# Side-chain substitutions in a minibinder against an SCF ubiquitin ligase subunit

A phenylalanine near the end of a target helix anchors the geometry of this site: both of the binder's first two helices reach it. The target is a eukaryotic subunit of the SCF E3 ubiquitin ligase complex, and the binder has 70 residues in three helices. Nothing here is measured, as all structures and effects on binding are computed.

Target sequence: MVRLCSSDNKEFVVDNDIAERSILIKNMLGDLGDSEATIPLPKVSGAILSKIIEYMTYHRNDPPASDDDTVTDITAWDSEFIKLDQGTLFEIILAANYMDIKSLLDLGCKHVADMIKGKSVEELRTLFSIENDFTPEEEERIRKENSWLE

Starting binder: SSKEERKEYLKTLFKILSRAFRILIKEGDEDDEDDEEDIEQTLQNIIKAFEHLMDGEDFIEFIDEVLRRR

The predicted pose of the binder on its target:
């Protein structure tokens, strides 16, 4: 059993095989040995950590985590799990990167990739809540500056 | 300030977008020119959507991350 503590001081007790889906936690357990110390996760809120534990629990029997592995199949469960509001999705992605859970990071980023594919400039601004406060002169200037990207 | 909050949001967003584009490029079929065109058009549209909000360093870092696959 591994004890985890979120940024807002919520504690979770998780089986070792589940927790070690996170390479961060796996490495910390290796460094701590059989210590009963609680593993602090200061970059992850309790709400987000709860969802990440749900993901790791579902995937507890997956092949061992590896930096070289790619997610080859996205299950129906994964697809439903990642249907999150944008804010929660971003927090999951950031937490997966921090905790070094590559399959979850890739799942989240694949979802973002699907969200942005085929979108116009204005659709992207709406999707990411970016206000267009440009004057007509500013828009023309930006259009000219953007030409160097070709 | 709201400008500083926007800058933090954009930094986070660009890290995510860089990874998303690397997934798109990795999953793209090398023999499918339509996939390459769609990915490049999506990249151009992202750049246009955010261009006045990007710090020069953040913008160069984003492009470097997306293109280093080459």
């Amino acid at each position: 059993m591994v004890r985890l503590c979120s940024s807002d001081n919520k504690e979770f007790v998780v089986d070792n095989d589940i927790a070690e889906r996170s390479i961060l936690i796996k490495n910390m357990l290796g460094d701590l040995g059989d210590s009963e110390a609680t593993i602090p996760l200061p970059k992850v809120s309790g709400a987000i950590l709860s969802k990440i534990i749900e993901y790791m629990t579902y995937h507890r029997n997956d092949p061992p985590a590896s930096d070289d592995d790619t997610v080859t199949d996205i299950t129906a469960w994964d697809s439903e799990f990642i249907k999150l509001d944008q804010g929660t999705l971003f927090e999951i992605i950031l937490a997966a990167n921090y905790m070094d859970i590559k399959s979850l990071l890739d799942l989240g980023c694949k979802h973002v990739a699907d969200m942005i594919k085929g979108k116009s400039v204005e659709e992207l601004r709406t999707l990411f809540s970016i206000e267009n406060d440009f004057t007509p002169e500013e828009e023309e200037r930006i259009r000219k500056e953007n030409s160097w990207l070709e | 300030s709201s400008k500083e909050e926007r800058k933090e949001y954009l930094k986070t967003l660009f890290k995510i977008l860089s990874r998303a584009f690397r997934i798109l490029i990795k999953e793209g079929d090398e023999d499918d020119e339509d996939d390459e065109e769609d990915i490049e058009q999506t990249l151009q549209n992202i750049i246009k959507a955010f261009e006045h909000l990007m710090d020069g360093e953040d913008f160069i870092e984003f492009i470097d991350e997306v293109l280093r696959r080459r």

That phenylalanine is the target's F128, met by the binder's Y9, L13 and F50. Every substitution is in the binder, and each variant is compared with the reference, the best design up to that point.

## Helices 1 and 2 and their neighbours

E51Q neutralizes a residue in the loop after helix 2 that only grazes the target's I142, R143 and N146. The modelled interaction is essentially unchanged, and the starting design remains the reference. The backbone of Q51 hydrogen-bonds to the target's N146, to no evident benefit.

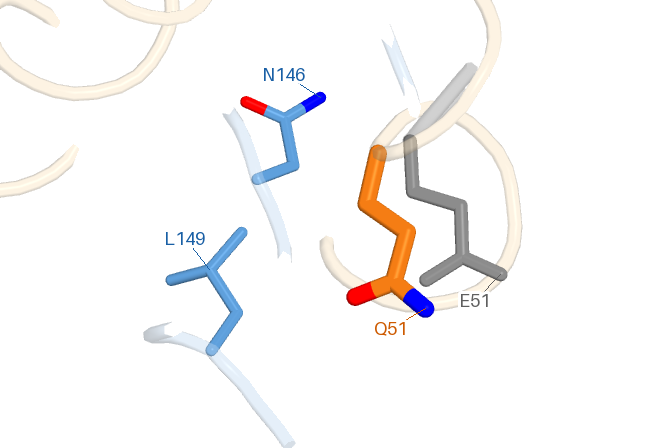
E51Q near the target's N146 and L149, with the old binder overlaid on the new pose, the old side chain gray, the new one orange and target residues blue. Dashes in these pictures mark polar contacts in a single prediction; the text goes by what most predictions agree on, which may be fewer bonds.

I47L replaces a helix 2 isoleucine that rests on the target's L149. Predicted binding holds level, and the substitution is not kept. L47 has no persistent partner, which suggests that the L149 contact contributes little.

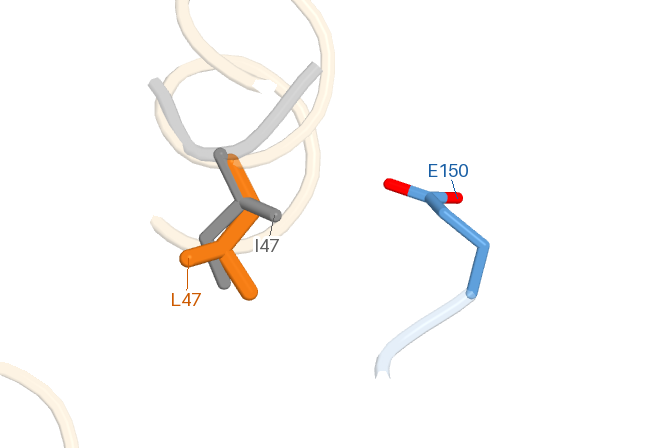
I47L near the target's E150, with the old binder overlaid on the new pose.

In helix 1, L17Q puts an amide in place of a leucine lying against the target's I116. The modelled interaction gets much weaker, and the variant is rejected. No reliable bound arrangement emerges. Glutamine probably cannot satisfy its hydrogen-bonding groups against this nonpolar surface.

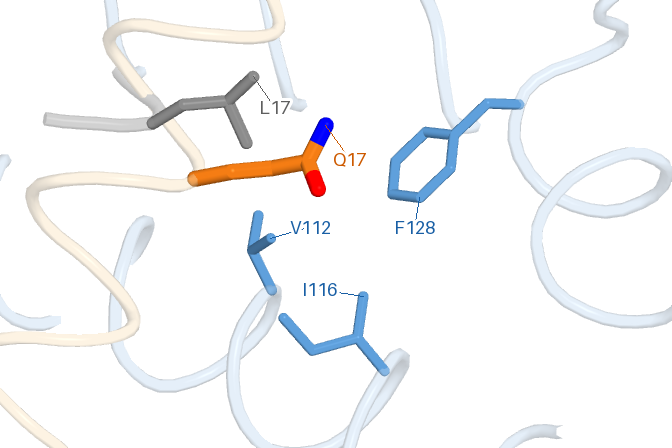
L17Q with the target's V112, I116 and F128.

K26E reverses the charge of a helix 1 lysine that brushes the target's T70. The predicted strength stays about the same, so the reference stands. E26 makes no lasting contact, as would suit a peripheral position that accepts either charge.

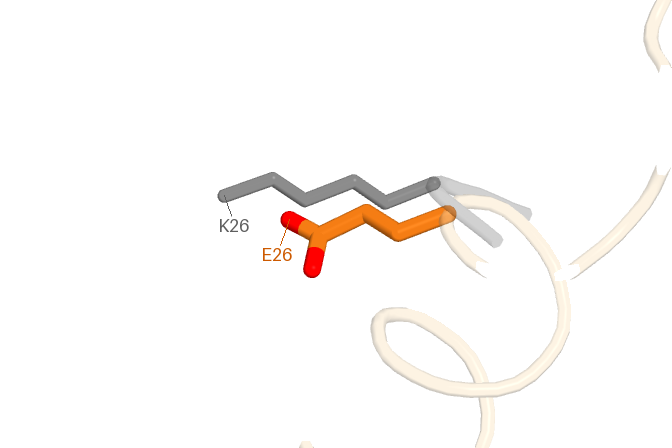
K26E, with no target residue close enough to be drawn.

I46V trims a helix 2 side chain that sits on the target's L124. The modelled interaction is no stronger or weaker to speak of, and isoleucine stays. Valine still reaches L124, so the missing carbon appears dispensable.

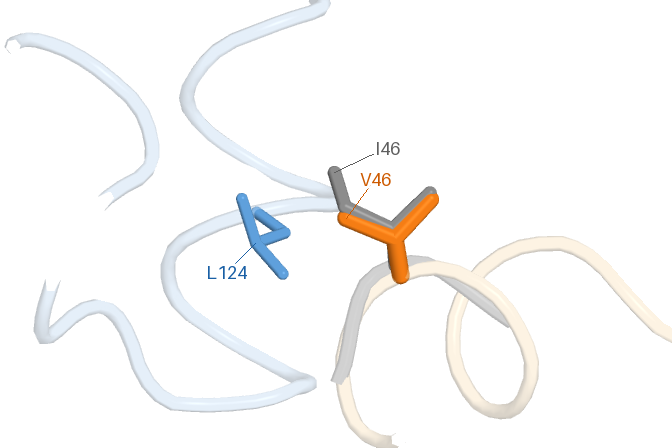
I46V and the target's L124, with the old binder overlaid on the new pose.

F21N removes a helix 1 aromatic ring that, like L17, covers the target's I116. Predicted binding weakens sharply, and F21 is retained. The model cannot place this variant with confidence. A short polar side chain likely leaves I116 poorly covered, echoing L17Q.

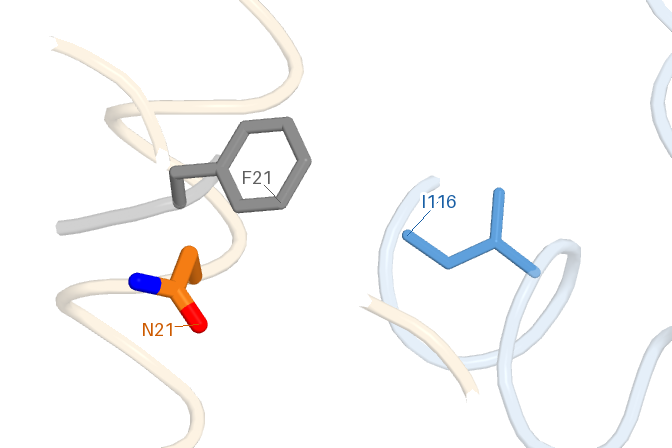
F21N beside the target's I116.

## Helix 1 and the loop after helix 2

I23Y enlarges a helix 1 residue that fits against the target's D106, C109 and K110. The modelled interaction gets weaker, and the variant is dropped. Y23 keeps only K110. The binder's R19 trades its salt bridge with D106 for a hydrogen bond to the target's N97, while the binder's Y9 leaves F90 and its I16 gains L94. These shifts along the helix suggest that the ring is too bulky and disturbs how the helix sits.

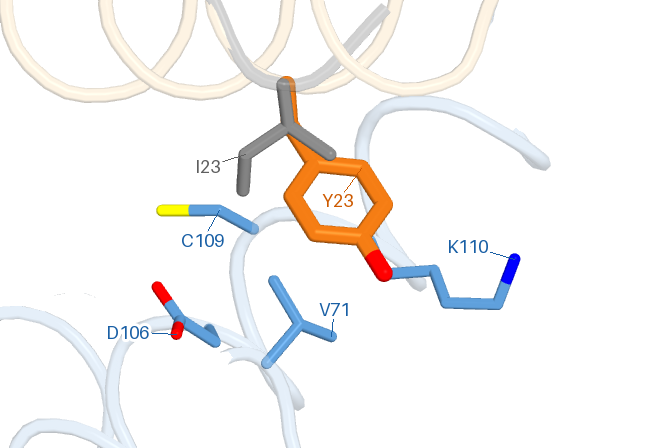
I23Y with the target's V71, D106, C109 and K110.

L53Y alters a loop leucine that touches the target's I130. Here the modelled interaction gets stronger, and the variant becomes the reference. Tyrosine keeps I130, reaches the target's F134 and hydrogen-bonds to the backbone of E131, while the binder's H52 gains the target's E139. A ring with a polar tip plausibly suits a target loop that offers both hydrophobic side chains and exposed polar groups.

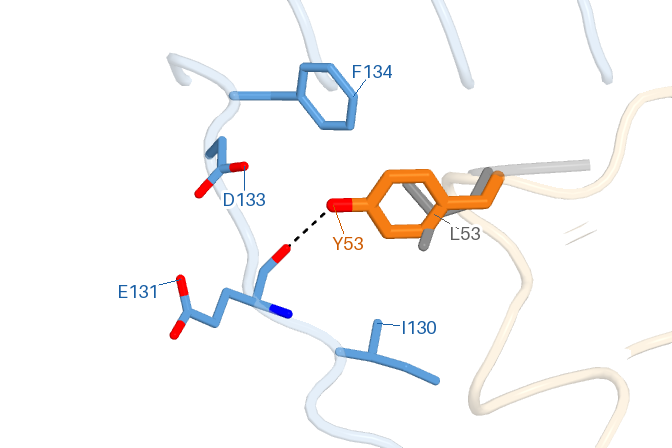
L53Y with the target's I130, E131, D133 and F134, the old binder overlaid on the new pose.

R19G deletes a helix 1 side chain that lies on the target's L105 and C109, close to the like-charged K102. The predicted interaction becomes far stronger, making this the new reference. G19 hardly meets C109, and the binder's R22 now forms a salt bridge with the target's D106. Because R22 also comes near K102, relief of repulsion is an incomplete explanation. Losing the long arginine may let helix 1 settle better, even though glycine usually destabilizes helices.

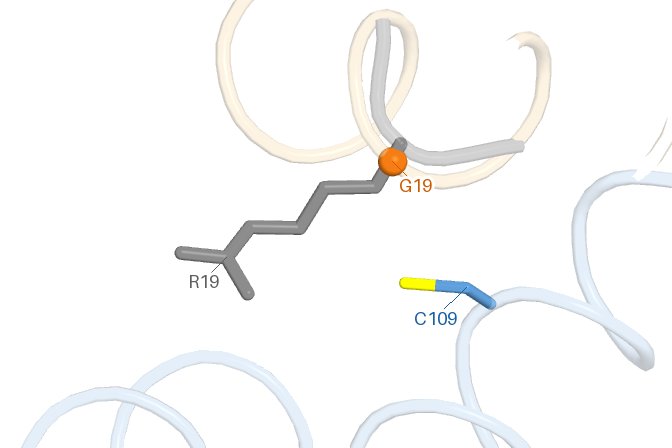
R19G and the target's C109, with the old binder overlaid on the new pose.

K15F in helix 1 and G56N in the loop are made together, at positions with no consistent target contact. The pair strengthens the modelled interaction, and both substitutions enter the reference. F15 lies against the target's L94 and N97, while N56 finds no partner. The binder's I16 loses L94, and its R6 gains a hydrogen bond to the backbone of the target's S129. New hydrophobic coverage by F15 is a plausible cause, but neither substitution is tested alone.

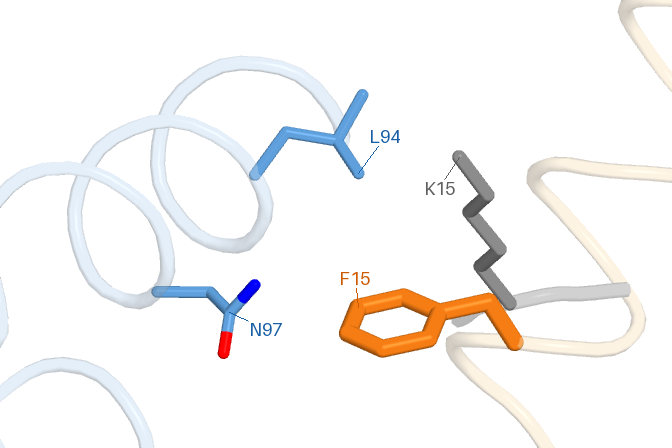
K15F with the target's L94 and N97.

T12I and I23T exchange residue types within helix 1, where T12 contacts the target's L94 and I23 contacts D106, C109 and K110. The modelled interaction is much weaker, and neither is adopted. The complex has no dependable predicted arrangement. A smaller, polar residue at 23 may give up useful packing, although T12I could also be responsible.

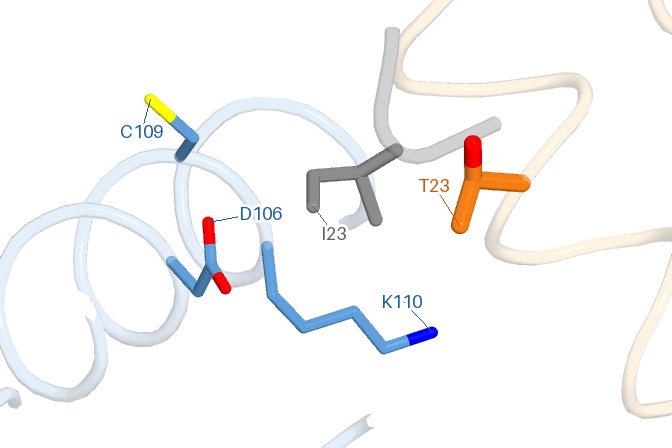
I23T with the target's D106, C109 and K110, the variant overlaid on the earlier design's pose.

## The loop and helix 3

H52D introduces a negative charge where a loop histidine leans on the target's F134. Little changes in the modelled interaction, and histidine is kept. D52 has no regular contact, so the packing on F134 seems expendable in this setting.

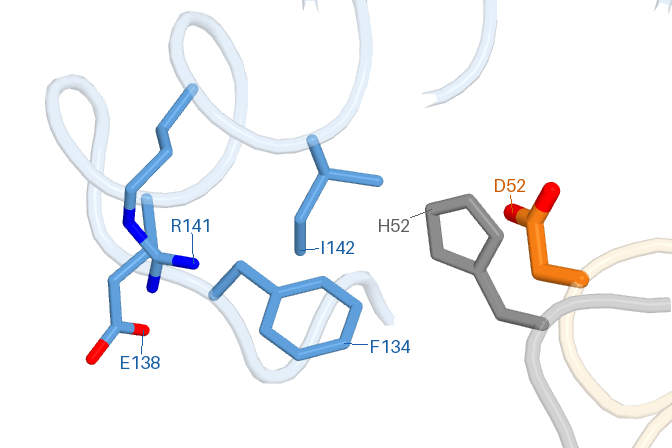
H52D with the target's F134, E138, R141 and I142.

E61H changes a helix 3 residue that does not engage the target. Predicted binding is comparable to that of the reference, which stays in place. H61 is equally uninvolved, the likely reason for the indifference. The binder's L24 picks up the target's K117 without apparent gain.

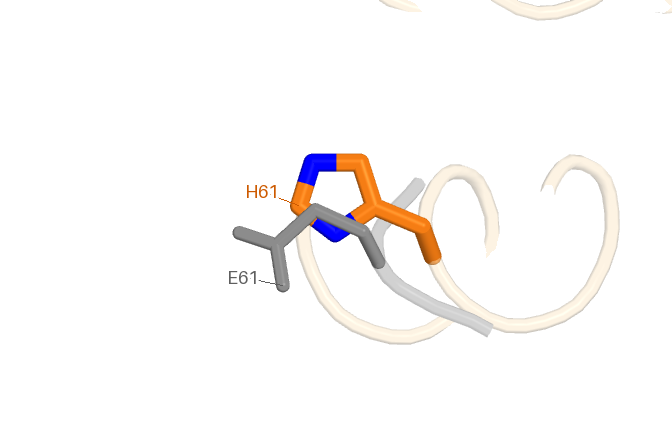
E61H, with no target residue near enough to be shown.

E51K reverses the charge of the loop glutamate, which in the current reference forms a salt bridge with the target's R125. The modelled interaction is roughly as strong as before, and the substitution is set aside. K51 sits near the like-charged R125 and touches the target's L149. The binder's K3 pairs with the target's E138, its L24 reaches K117 and its M54 reaches L149. These contacts may offset the lost bridge, but together with E51Q the result suggests that charge matters little here.

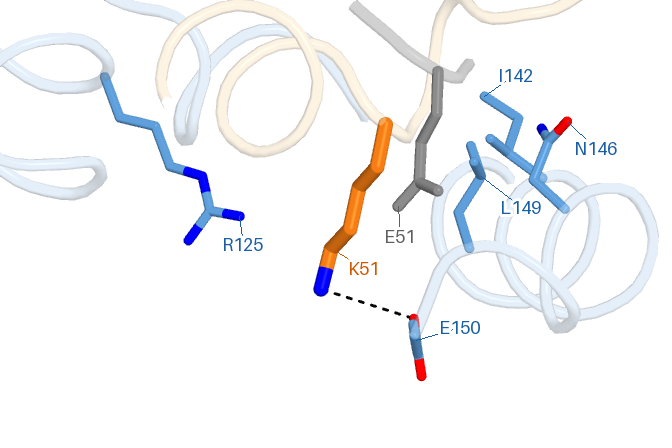
E51K with the target's R125, I142, N146, L149 and E150.

## Helix 2 and the flanks of helix 1

T42W is combined with H52D, replacing a helix 2 threonine on the target's I116 and the histidine on its F134. The modelled interaction gets weaker, so the reference is unchanged. W42 rests on the target's K117 instead of I116, and D52 forms a salt bridge with R143. The binder's L24 gains K117 and its Y53 gains I130, but its R6 loses the S129 hydrogen bond. Since H52D alone is neutral, the loss points to tryptophan or to the combination.

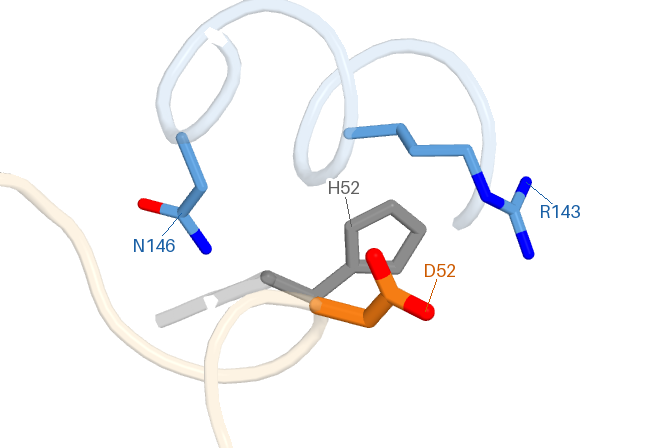
H52D with the target's R143 and N146, the old binder overlaid on the new pose.

G19N is paired with T42W, so the glycine that skims the target's C109 and the threonine on I116 both grow. The net effect on predicted binding is negligible, and neither is carried forward. N19 packs against C109, W42 again lies on K117, and the binder's L17 loses I116. The binder's K48 and E51 form salt bridges with the target's E145 and R141, respectively, and its A49 meets L124. Tryptophan at 42 is therefore not always costly, and position 19 appears to accept a short side chain, although the two effects could be cancelling.

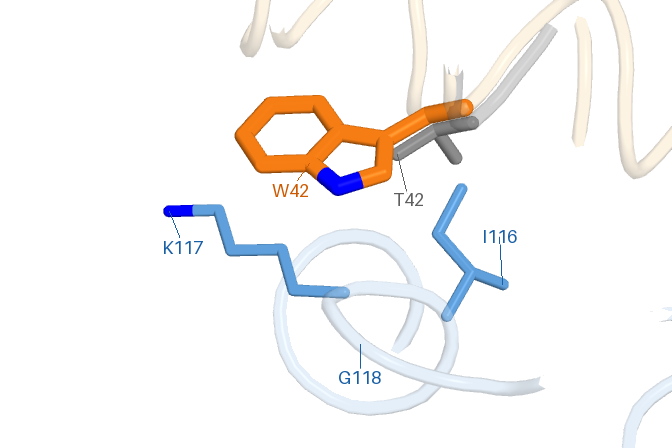
T42W with the target's I116, K117 and G118.

F14L shrinks a helix 1 residue that has no stable contact with the target. The result is a weaker modelled interaction, and phenylalanine is retained. L14 makes no contact either, so the interface does not explain the loss. The ring may support the binder's own fold.

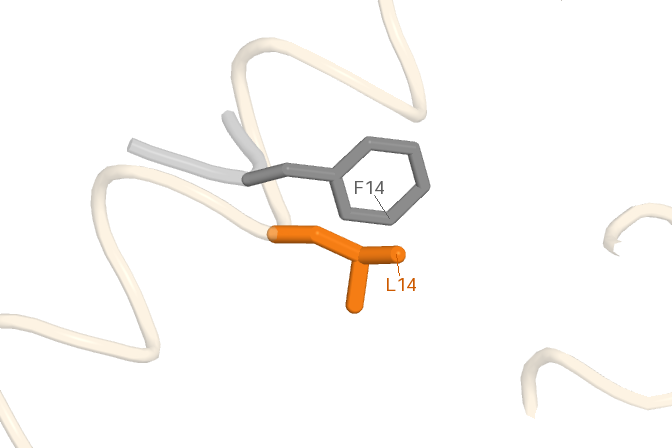
F14L, with no target residue within drawing range.

T12K alters the helix 1 threonine on the target's L94, and the accompanying I47V shortens a helix 2 residue that by now has no regular target partner. The modelled interaction remains about level, and the reference is kept. K12 still packs on L94, presumably through its carbon chain, and the binder's I16 regains that contact. V47 stays clear of the target. Position 12 evidently need not be threonine, though this does not clear isoleucine there.

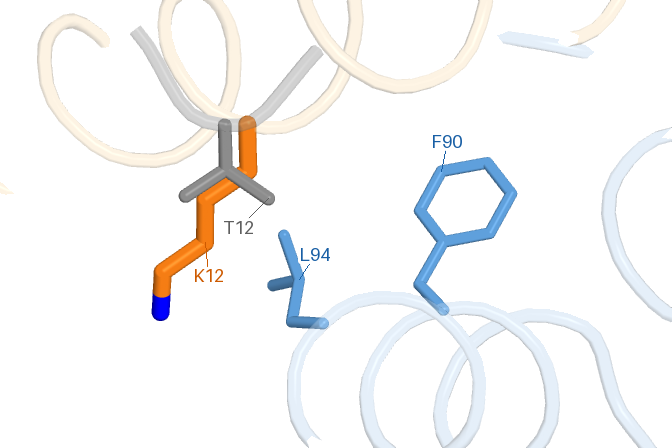
T12K with the target's F90 and L94.

## The interface as a whole

The best design carries K15F, R19G, L53Y and G56N. Its modelled interaction is far stronger than that of the starting design, and its interface is predicted with confidence.

Final binder: SSKEERKEYLKTLFFILSGAFRILIKEGDEDDEDDEEDIEQTLQNIIKAFEHYMDNEDFIEFIDEVLRRR

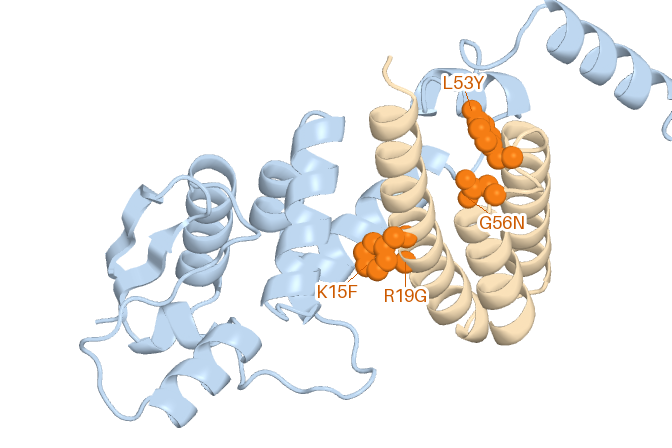
The final complex, with the target pale blue, the binder pale orange and the side chains that differ from the start as orange spheres.

The predictions favor a continuous hydrophobic face on helix 1. The binder's L13, I16 and A20 cover the target's F90, I93, V112, A113 and F128, with F50 joining from helix 2, although these positions are not varied. The clearest requirement is for large nonpolar side chains at 17 and 21, over the target's I116. Position 23 favors a medium aliphatic residue against C109 and K110, and position 19 favors a small one, with glycine the best supported.

Aromatic residues are favored at the margins: tyrosine at 53, and more tentatively phenylalanine at 15, over the target's L94 and N97. In the final model, Y53 packs against and hydrogen-bonds to the target's D133, so its exact partners in that loop are uncertain. Binder positions 26, 46, 47, 51, 52 and 61 tolerate the single substitutions tried, and added salt bridges do not reliably strengthen predicted binding.

The predictions argue against polar residues at 17 or 21, arginine at 19, a bulky ring at 23 and the pairings T12I with I23T and T42W with H52D. They also favor keeping F14, even though it makes no steady contact with the target.